Antibody edits against a STAS/SEC14 domain-containing protein

This site asks an antibody to meet a largely helical surface where acidic side chains and lysines lie among aliphatic and aromatic groups. Covering such a surface strips water from charges, which then need new partners. The target is a STAS/SEC14 domain-containing protein from Hymenobacteraceae, and the binder is an antibody Fv. All structures and binding outcomes here are computed, not measured.

Target: MPKTELKKPNGDVFLIAERAPDNSYIHAQWIGIQTLDTVKQGGSLYIEMLEDQPCSRLLNNHKELIGPWDIAQDWIVQYWTPKVMELGLEYMGQVLASGIYGKMSFHQLHQHIGDKFQIKMFEEVAPALEWLLTVDSEKSHLTPTR

Starting Fv: VH: QVQLTESGPGLVAPSQSLSITCTVSGFSHTNAEAHWVRQPPGKGLEWLVVISAGGKTAYNSALKSRLSISKDNSKSQVFLKMNSLQTDDTAMYYCARRWIMGYWGQGTTLTVSS VL: DIELTQSPATLSVTPGDSVSLSCRASQSAYFPGHWYQQKSHESPRLLIKYISTLQSGIPSRFSGSGSGTDFTLSINSVETEDFGMYFCQQQNGDIVTFGGGTKLEIK

Here is the predicted structure of the unmutated complex.
């Protein structure tokens, strides 16, 4: 499956998006400083990927994201979230940004979207992916044991 | 290969209703949004309506009272109805698919004339 | 609804010239900066999405730029196949608006 890179006018990559070969998840890797325009472009690419082929699992990777992106909160809550829910997003493994401001932006977003689909936050990619790939075993409404 | 084919009546009298069908062939885009766009002769593009993957609809506000859109995913078809046709409804009618309209049909001409 | 104003209405150029087409929105759009080409007797063709993302199969002489309410489609070294109409498009919520178009014609 091909990677898609989105670049700022200066040539810097701000998003790498890739569908897993078996379509078990989509990996969205956000890089550097984000603006309202870069979030709109990246979020729109993901919506188009879901239109091409449904995929219920998103690995949303902010590990390399720098700084706050609060300016994009309204757009994500009002426009992106309803679209992706309608297209079948069910599980989001969120890899938090390394920096405090990127983390704070996601915690703020989570207050508005945390009940829309299942979101779990992680510090690292590997545990997030492991969770994403095992979470659907409970889709039959079985109650997990502790 | 994806193809979109519009089919409609061609010529109708004023005050009648339009019903046109968009059929997707070659590849099913049941999860993609569907749009109708028209273009009067020698003029620009006018967006009419969208139906989303989940069946939500939104309409051009100036035309909303006269338009309806529906779909049948099992047949890969999208339908446009337009009531109370007037001569200024004469146009090429296009079906377009995806949220960002990357797939367009060839269009079907509607002429509204006595 | 957001209005899109395209300028100029007509550009007359010689093949080999470089041109820029302008699109101005009446207010900031949630999904700005899509561009379409329409040649005579053809359906519209998506060129640019999300301001600057070139659609697959579109020649690299086309590029998009802009921010806020001002967007530009650039064609570097116009070829004879490029003549026709160009429309900008935005989406605000579920509502779509097209600009009035710019005609690119041979001088």
């Amino acid at each position: 499956m091909p990677k898609t890179e989105l670049k700022k006018p200066n040539g810097d990559v701000f998003l790498i998006a890739e569908r897993a070969p078996d379509n078990s998840y989509i990996h969205a890797q956000w890089i550097g400083i984000q603006t309202l325009d870069t979030v709109k472009q990246g979020g729109s690419l993901y919506i188009e990927m879901l239109e091409d082929q449904p995929c219920s699992r998103l690995l949303n990777n902010h590990k390399e994201l720098i700084g706050p992106w609060d300016i994009a909160q309204d757009w994500i809550v009002q426009y992106w979230t309803p679209k992706v829910m309608e297209l079948g997003l069910e599980y989001m493994g969120q890899v938090l940004a390394s920096g405090i401001y990127g983390k704070m932006s996601f915690h703020q977003l989570h207050q508005h979207i945390g009940d829309k689909f299942q979101i779990k936050m992680f510090e690292e990619v590997a545990p997030a992916l492991e969770w994403l790939l095992t979470v659907d075993s409970e889709k039959s409404h079985l109650t997990p044991t502790r | 290969q994806v193809q979109l084919t519009e089919s409609g009546p061609g010529l109708v009298a004023p005050s009648q209703s339009l019903s046109i069908t968009c059929t997707v062939s070659g590849f099913s885009h049941t999860n993609a949004e569907a749009h109708w766009v028209r273009q009067p002769p020698g003029k620009g593009l006018e967006w009419l309506v969208v139906i989303s993957a989940g069946g939500k609809t939104a309409y051009n506000s100036a035309l909303k009272s006269r338009l309806s859109i529906s779909k049948d995913n099992s047949k890969s078809q999208v339908f446009l109805k337009m009531n109370s046709l007037q001569t200024d409804d004469t146009a090429m009618y296009y079906c377009a698919r995806r949220w960002i309209m990357g797939y367009w049909g060839q269009g079907t001409t509607l002429t509204v004339s006595s | 609804d957001i209005e899109l104003t395209q300028s100029p209405a007509t550009l007359s150029v010689t093949p080999g010239d470089s041109v820029s087409l302008s699109c101005r929105a009446s207010q900031s759009a949630y999904f700005p900066g899509h561009w379409y080409q329409q040649k005579s007797h053809e359906s519209p063709r998506l060129l640019i999405k999300y301001i600057s993302t070139l659609q697959s199969g579109i020649p690299s002489r086309f590029s998009g730029s802009g921010s806020g309410t001002d967007f530009t489609l650039s064609i570097n070294s116009v070829e004879t196949e490029d003549f026709g109409m160009y429309f900008c498009q935005q989406q605000n919520g579920d509502i779509v608006t097209f600009g009035g178009g710019t005609k690119l014609e041979i001088k």

Numbering runs sequentially along each chain, without an antibody numbering scheme. The parent is the best design so far, initially the starting Fv.

The variant with heavy-chain R98→D and I100→E is predicted to bind far more weakly than the parent. In CDR-H3, R98 forms salt bridges with target E48 and D52, while I100 grazes E48. The variant has no reliable pose; two new acids probably repel this acidic patch.

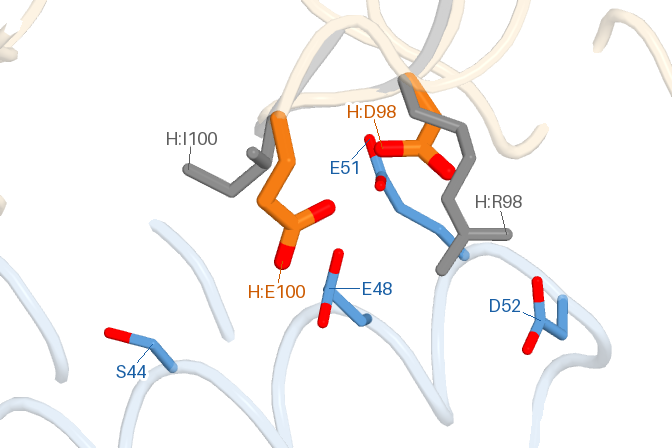
Heavy-chain R98→D and I100→E, overlaid on the parent's pose near target E48, E51 and D52, with old side chains gray, new ones orange and target residues blue. The close-ups each come from a single predicted structure, whose polar contacts are dashed; only those that persist from model to model count as bonds in the text.

The computed verdict on heavy-chain I100→K with light-chain A29→I is greatly reduced binding. The parent's A29, in CDR-L1, makes a backbone hydrogen bond to target K40. Lysine might seem suited to target E48, but no dependable complex emerges to explain the loss.

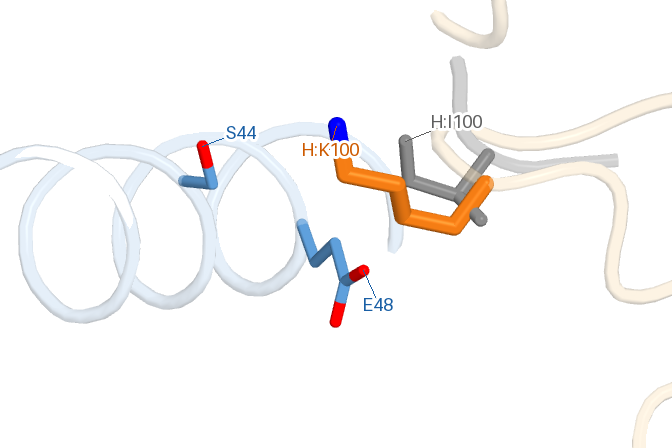
Heavy-chain I100→K beside target S44 and E48.

The binder with heavy-chain W99→Y and light-chain Y30→G is expected to bind far more avidly than the parent. The new CDR-H3 tyrosine keeps tryptophan's packing against target S44 and I47 and its backbone bond to E51, trades packing on K83 for Y79, and adds hydrogen bonds to S44 and Y79. Glycine gives up the light-chain tyrosine's contacts with target D74, W75 and Y79, only brushing D37 and K40. A smaller ring bearing a hydroxyl may fit the heavy-chain position better, though neither edit is isolated. Both carry forward.

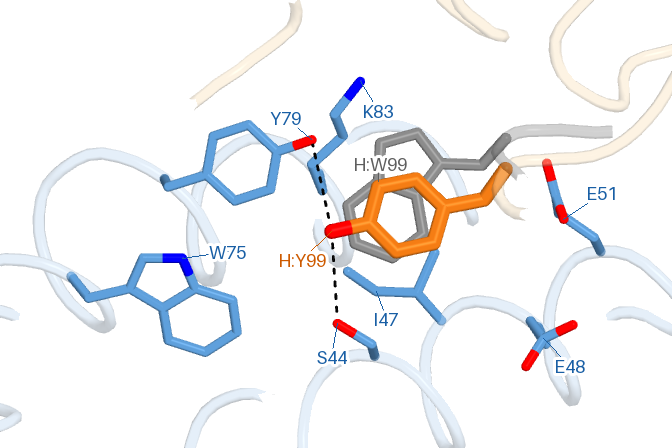
Heavy-chain W99→Y among target S44, I47, E51, Y79 and K83.

Heavy-chain S52→N with light-chain G30→D produces looser predicted binding. Asparagine preserves serine's hydrogen bond from CDR-H2 to target E86, and aspartate gains a salt bridge with target K40. However, backbone bonds from heavy-chain G54 and light-chain A29 to those same residues disappear, which may outweigh the gain.

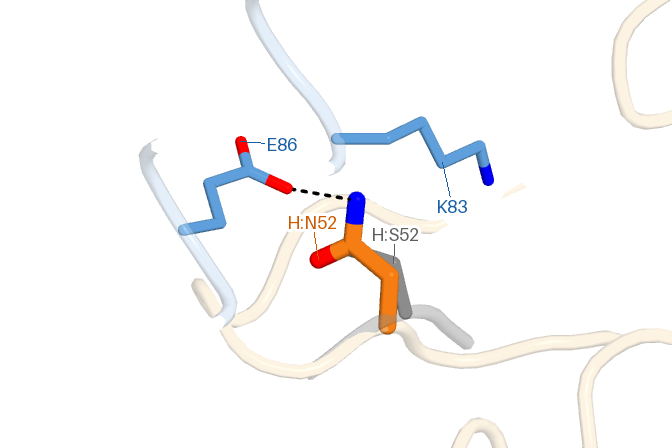
Heavy-chain S52→N beside target K83 and E86.

Heavy-chain A32→K with light-chain S52→N makes for a better binder in the model. In CDR-H1, lysine lies against target E51 as alanine did, perhaps with more favorable charge. In CDR-L2, asparagine hydrogen-bonds to the backbone of target K7, where serine had no lasting contact. Either could explain the gain, which comes despite heavy-chain Y99 losing its bond to target S44. Both edits join the parent.

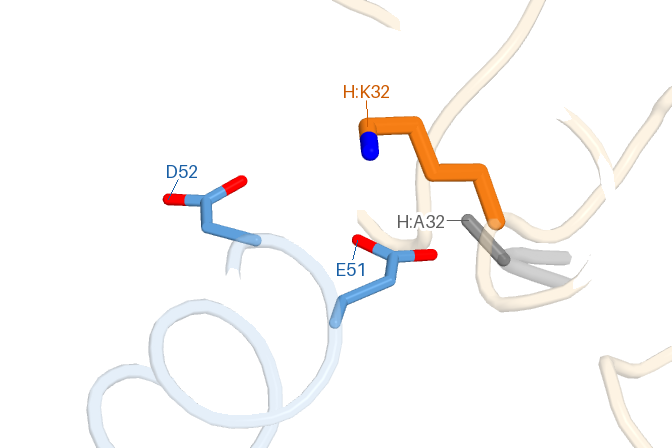
Heavy-chain A32→K beside target E51 and D52.

The heavy-chain E33→R and Y99→F variant is a weaker predicted binder than this parent. Arginine in CDR-H1 exchanges a salt bridge with target K83 for one with E51, leaving like charges close at K83. Phenylalanine has no hydroxyl to bond to target Y79 and also stops packing against S44 and Y79. CDR-H2 loses its bonds to target E86 as well, so several losses may contribute.

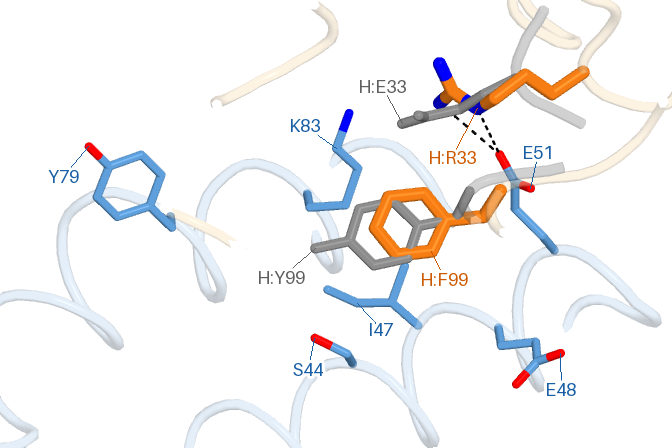
Heavy-chain E33→R and Y99→F among target I47, E51, Y79 and K83.

For heavy-chain Y99→D with light-chain A29→V, the prediction is sharply reduced binding. No trustworthy pose remains. Aspartate removes the ring that lay against target S44, I47 and Y79 and brings charge near E51. Valine, like isoleucine earlier, may also crowd the backbone approach to target K40.

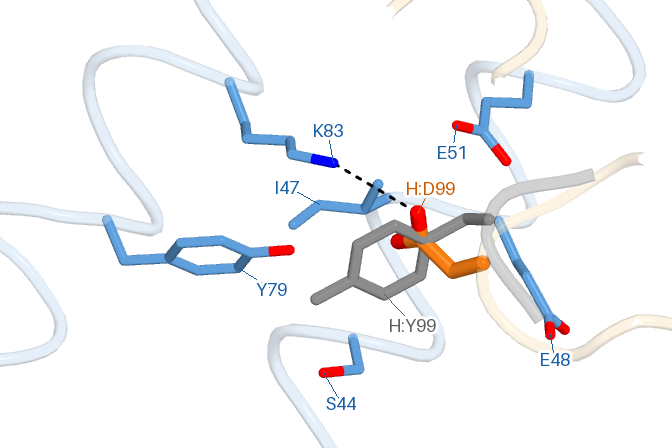
Heavy-chain Y99→D among target S44, I47, E51 and Y79.

With heavy-chain S52→H and G54→H, the binder is expected to bind less avidly than the parent. Both original residues hydrogen-bond to target E86. The histidines also bond to it, and add a bond to target K83 and packing against both residues. Light-chain Q91 loses its bond to target Y79, but the contacts do not clearly explain the decline.

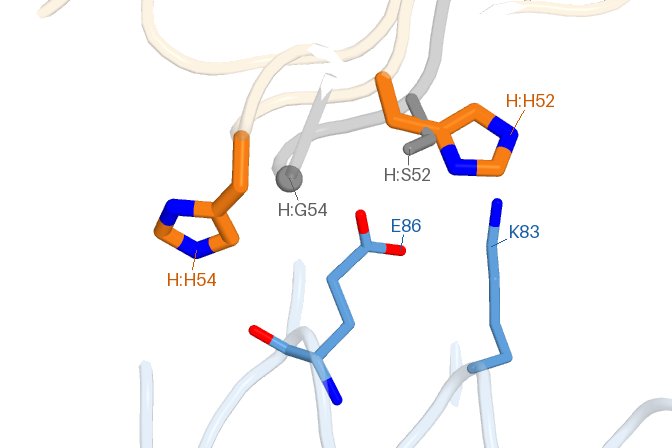
Heavy-chain S52→H and G54→H beside target K83 and E86.

Heavy-chain S52→D with light-chain G30→R produces much looser modelled binding. The pose shifts and neither new residue holds a steady contact. The CDR-H2 bonds to target E86 vanish, along with the light-chain A29 bond to target K40. Repulsion is plausible at both places, with aspartate facing E86 and arginine facing K40.

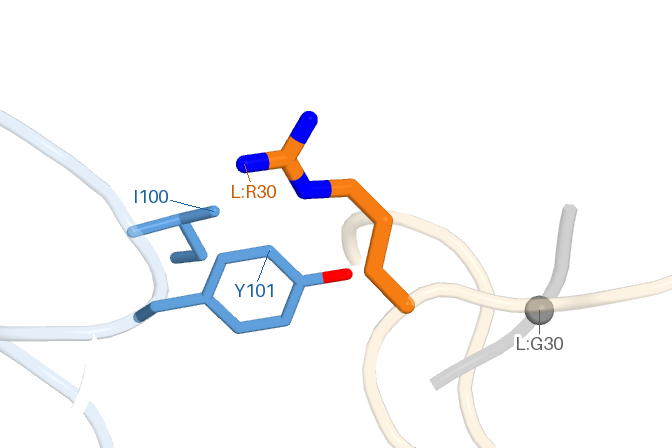
Light-chain G30→R with target I100 and Y101, the parent overlaid on the variant's pose.

Light-chain G93→P with D94→E makes for an essentially unchanged binder by prediction. In CDR-L3, proline replaces glycine's backbone bond to target Y79 with packing. Glutamate only skims Y79, losing aspartate's hydrogen bond there and its salt bridge with target K83. The packing may compensate, or those bonds may be worth little. The parent is retained.

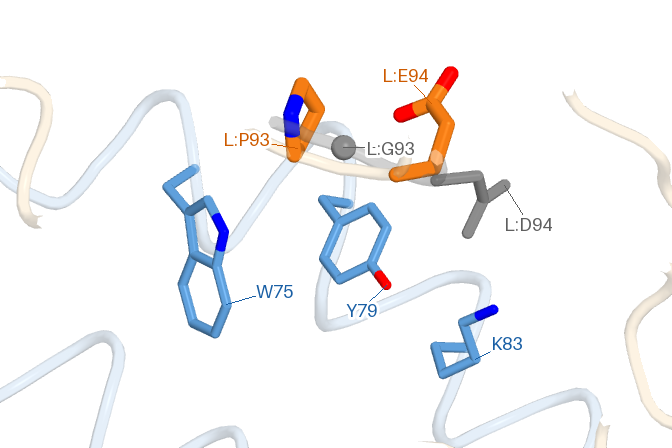
Light-chain G93→P and D94→E near target W75, Y79 and K83.

The variant with heavy-chain N31→F and light-chain D94→W is computed to be a weaker binder. Asparagine in CDR-H1 just reaches target E51, while phenylalanine finds no stable partner. Tryptophan replaces aspartate's polar bonds to target Y79 and K83 with packing. Exposed hydrophobic bulk may be the cost, since the previous variant tolerates losing those bonds.

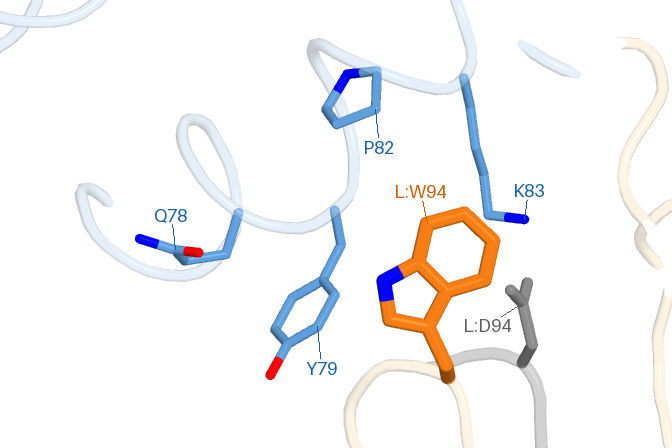
Light-chain D94→W near target Y79, P82 and K83.

The modelled verdict on heavy-chain G54→Q with light-chain G93→V is greatly reduced binding. Both glycines lose their backbone bonds: glutamine merely rests against target E86, and valine has no steady hold on target Y79. Heavy-chain Y99 also loses its bond and packing to Y79, suggesting that the disturbance reaches the center of the interface.

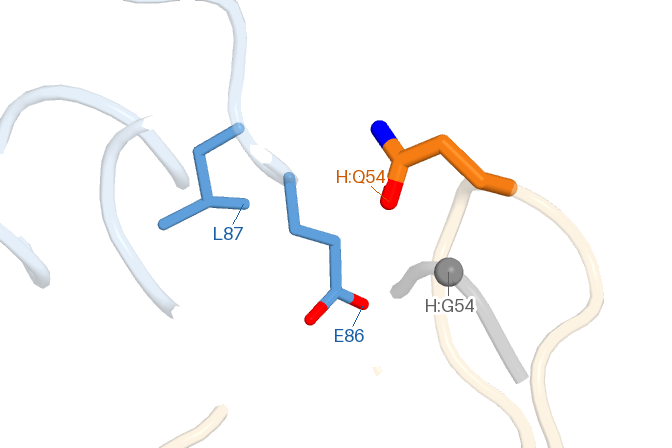
Heavy-chain G54→Q beside target E86 and L87.

The binder with heavy-chain G54→E and Y99→H is predicted to bind far less avidly than the parent. Histidine reproduces tyrosine's contacts and adds a bond to target S44, whereas glutamate replaces a backbone bond to target E86 with a close like charge. Heavy-chain K32 and E33 lose their packing and backbone bond, respectively, to target E51. Repulsion is a likely contributor, though histidine may share the blame.

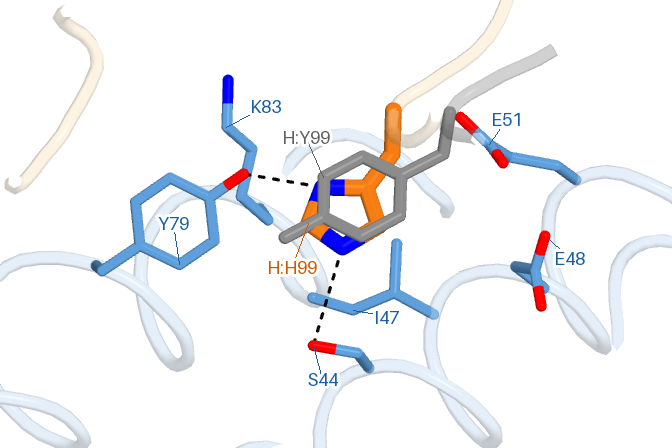
Heavy-chain Y99→H among target S44, I47, E51 and Y79.

Heavy-chain I100→T with light-chain G30→A produces far looser predicted binding. Threonine keeps isoleucine's packing against target E48 and adds a hydrogen bond, while alanine grazes target D37 where glycine grazed K40. These small contact changes do not explain so large a loss.

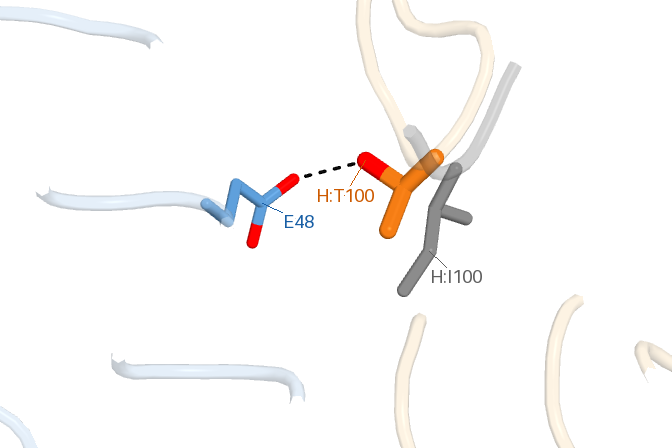
Heavy-chain I100→T beside target E48.

The best design overall carries heavy-chain A32→K and W99→Y with light-chain Y30→G and S52→N. It has a confidently modelled interface and is predicted to bind far better than the start.

Final Fv: VH: QVQLTESGPGLVAPSQSLSITCTVSGFSHTNKEAHWVRQPPGKGLEWLVVISAGGKTAYNSALKSRLSISKDNSKSQVFLKMNSLQTDDTAMYYCARRYIMGYWGQGTTLTVSS VL: DIELTQSPATLSVTPGDSVSLSCRASQSAGFPGHWYQQKSHESPRLLIKYINTLQSGIPSRFSGSGSGTDFTLSINSVETEDFGMYFCQQQNGDIVTFGGGTKLEIK

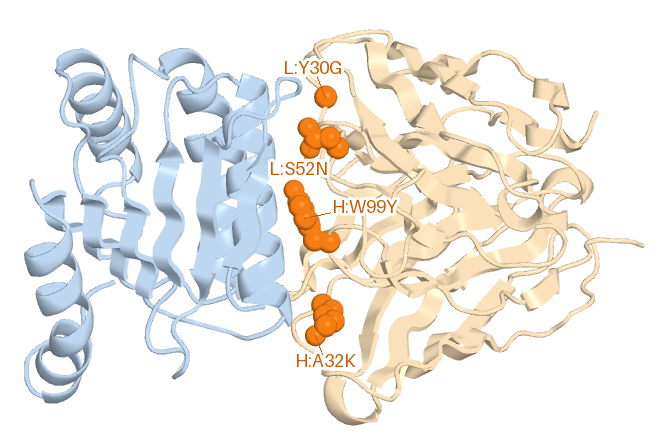
The final complex, with the target pale blue, the binder pale orange and side chains that differ from the start as orange spheres.

The predictions favor an interface centered on heavy-chain Y99, whose ring lies against target S44, I47 and Y79 and whose hydroxyl can bond to Y79. The target's acidic E48, E51 and D52 are met by basic heavy-chain K32 and R98 and light-chain K49, with packing from heavy-chain I100 and light-chain Y50. Acidic heavy-chain E33 pairs with target K83, and polar light-chain N52 reaches the backbone of target K7. Small residues are favored on the flanks: heavy-chain S52 and G54 at target E86, and light-chain A29 and G30 near target K40. Light-chain positions 93 and 94 accept proline and glutamate together.

Because every edit comes paired, these individual preferences remain inferences. The predictions argue against placing like charges together, enlarging the small flanking residues, replacing heavy-chain I100 with a polar or charged side chain, or assuming that an added contact means tighter binding.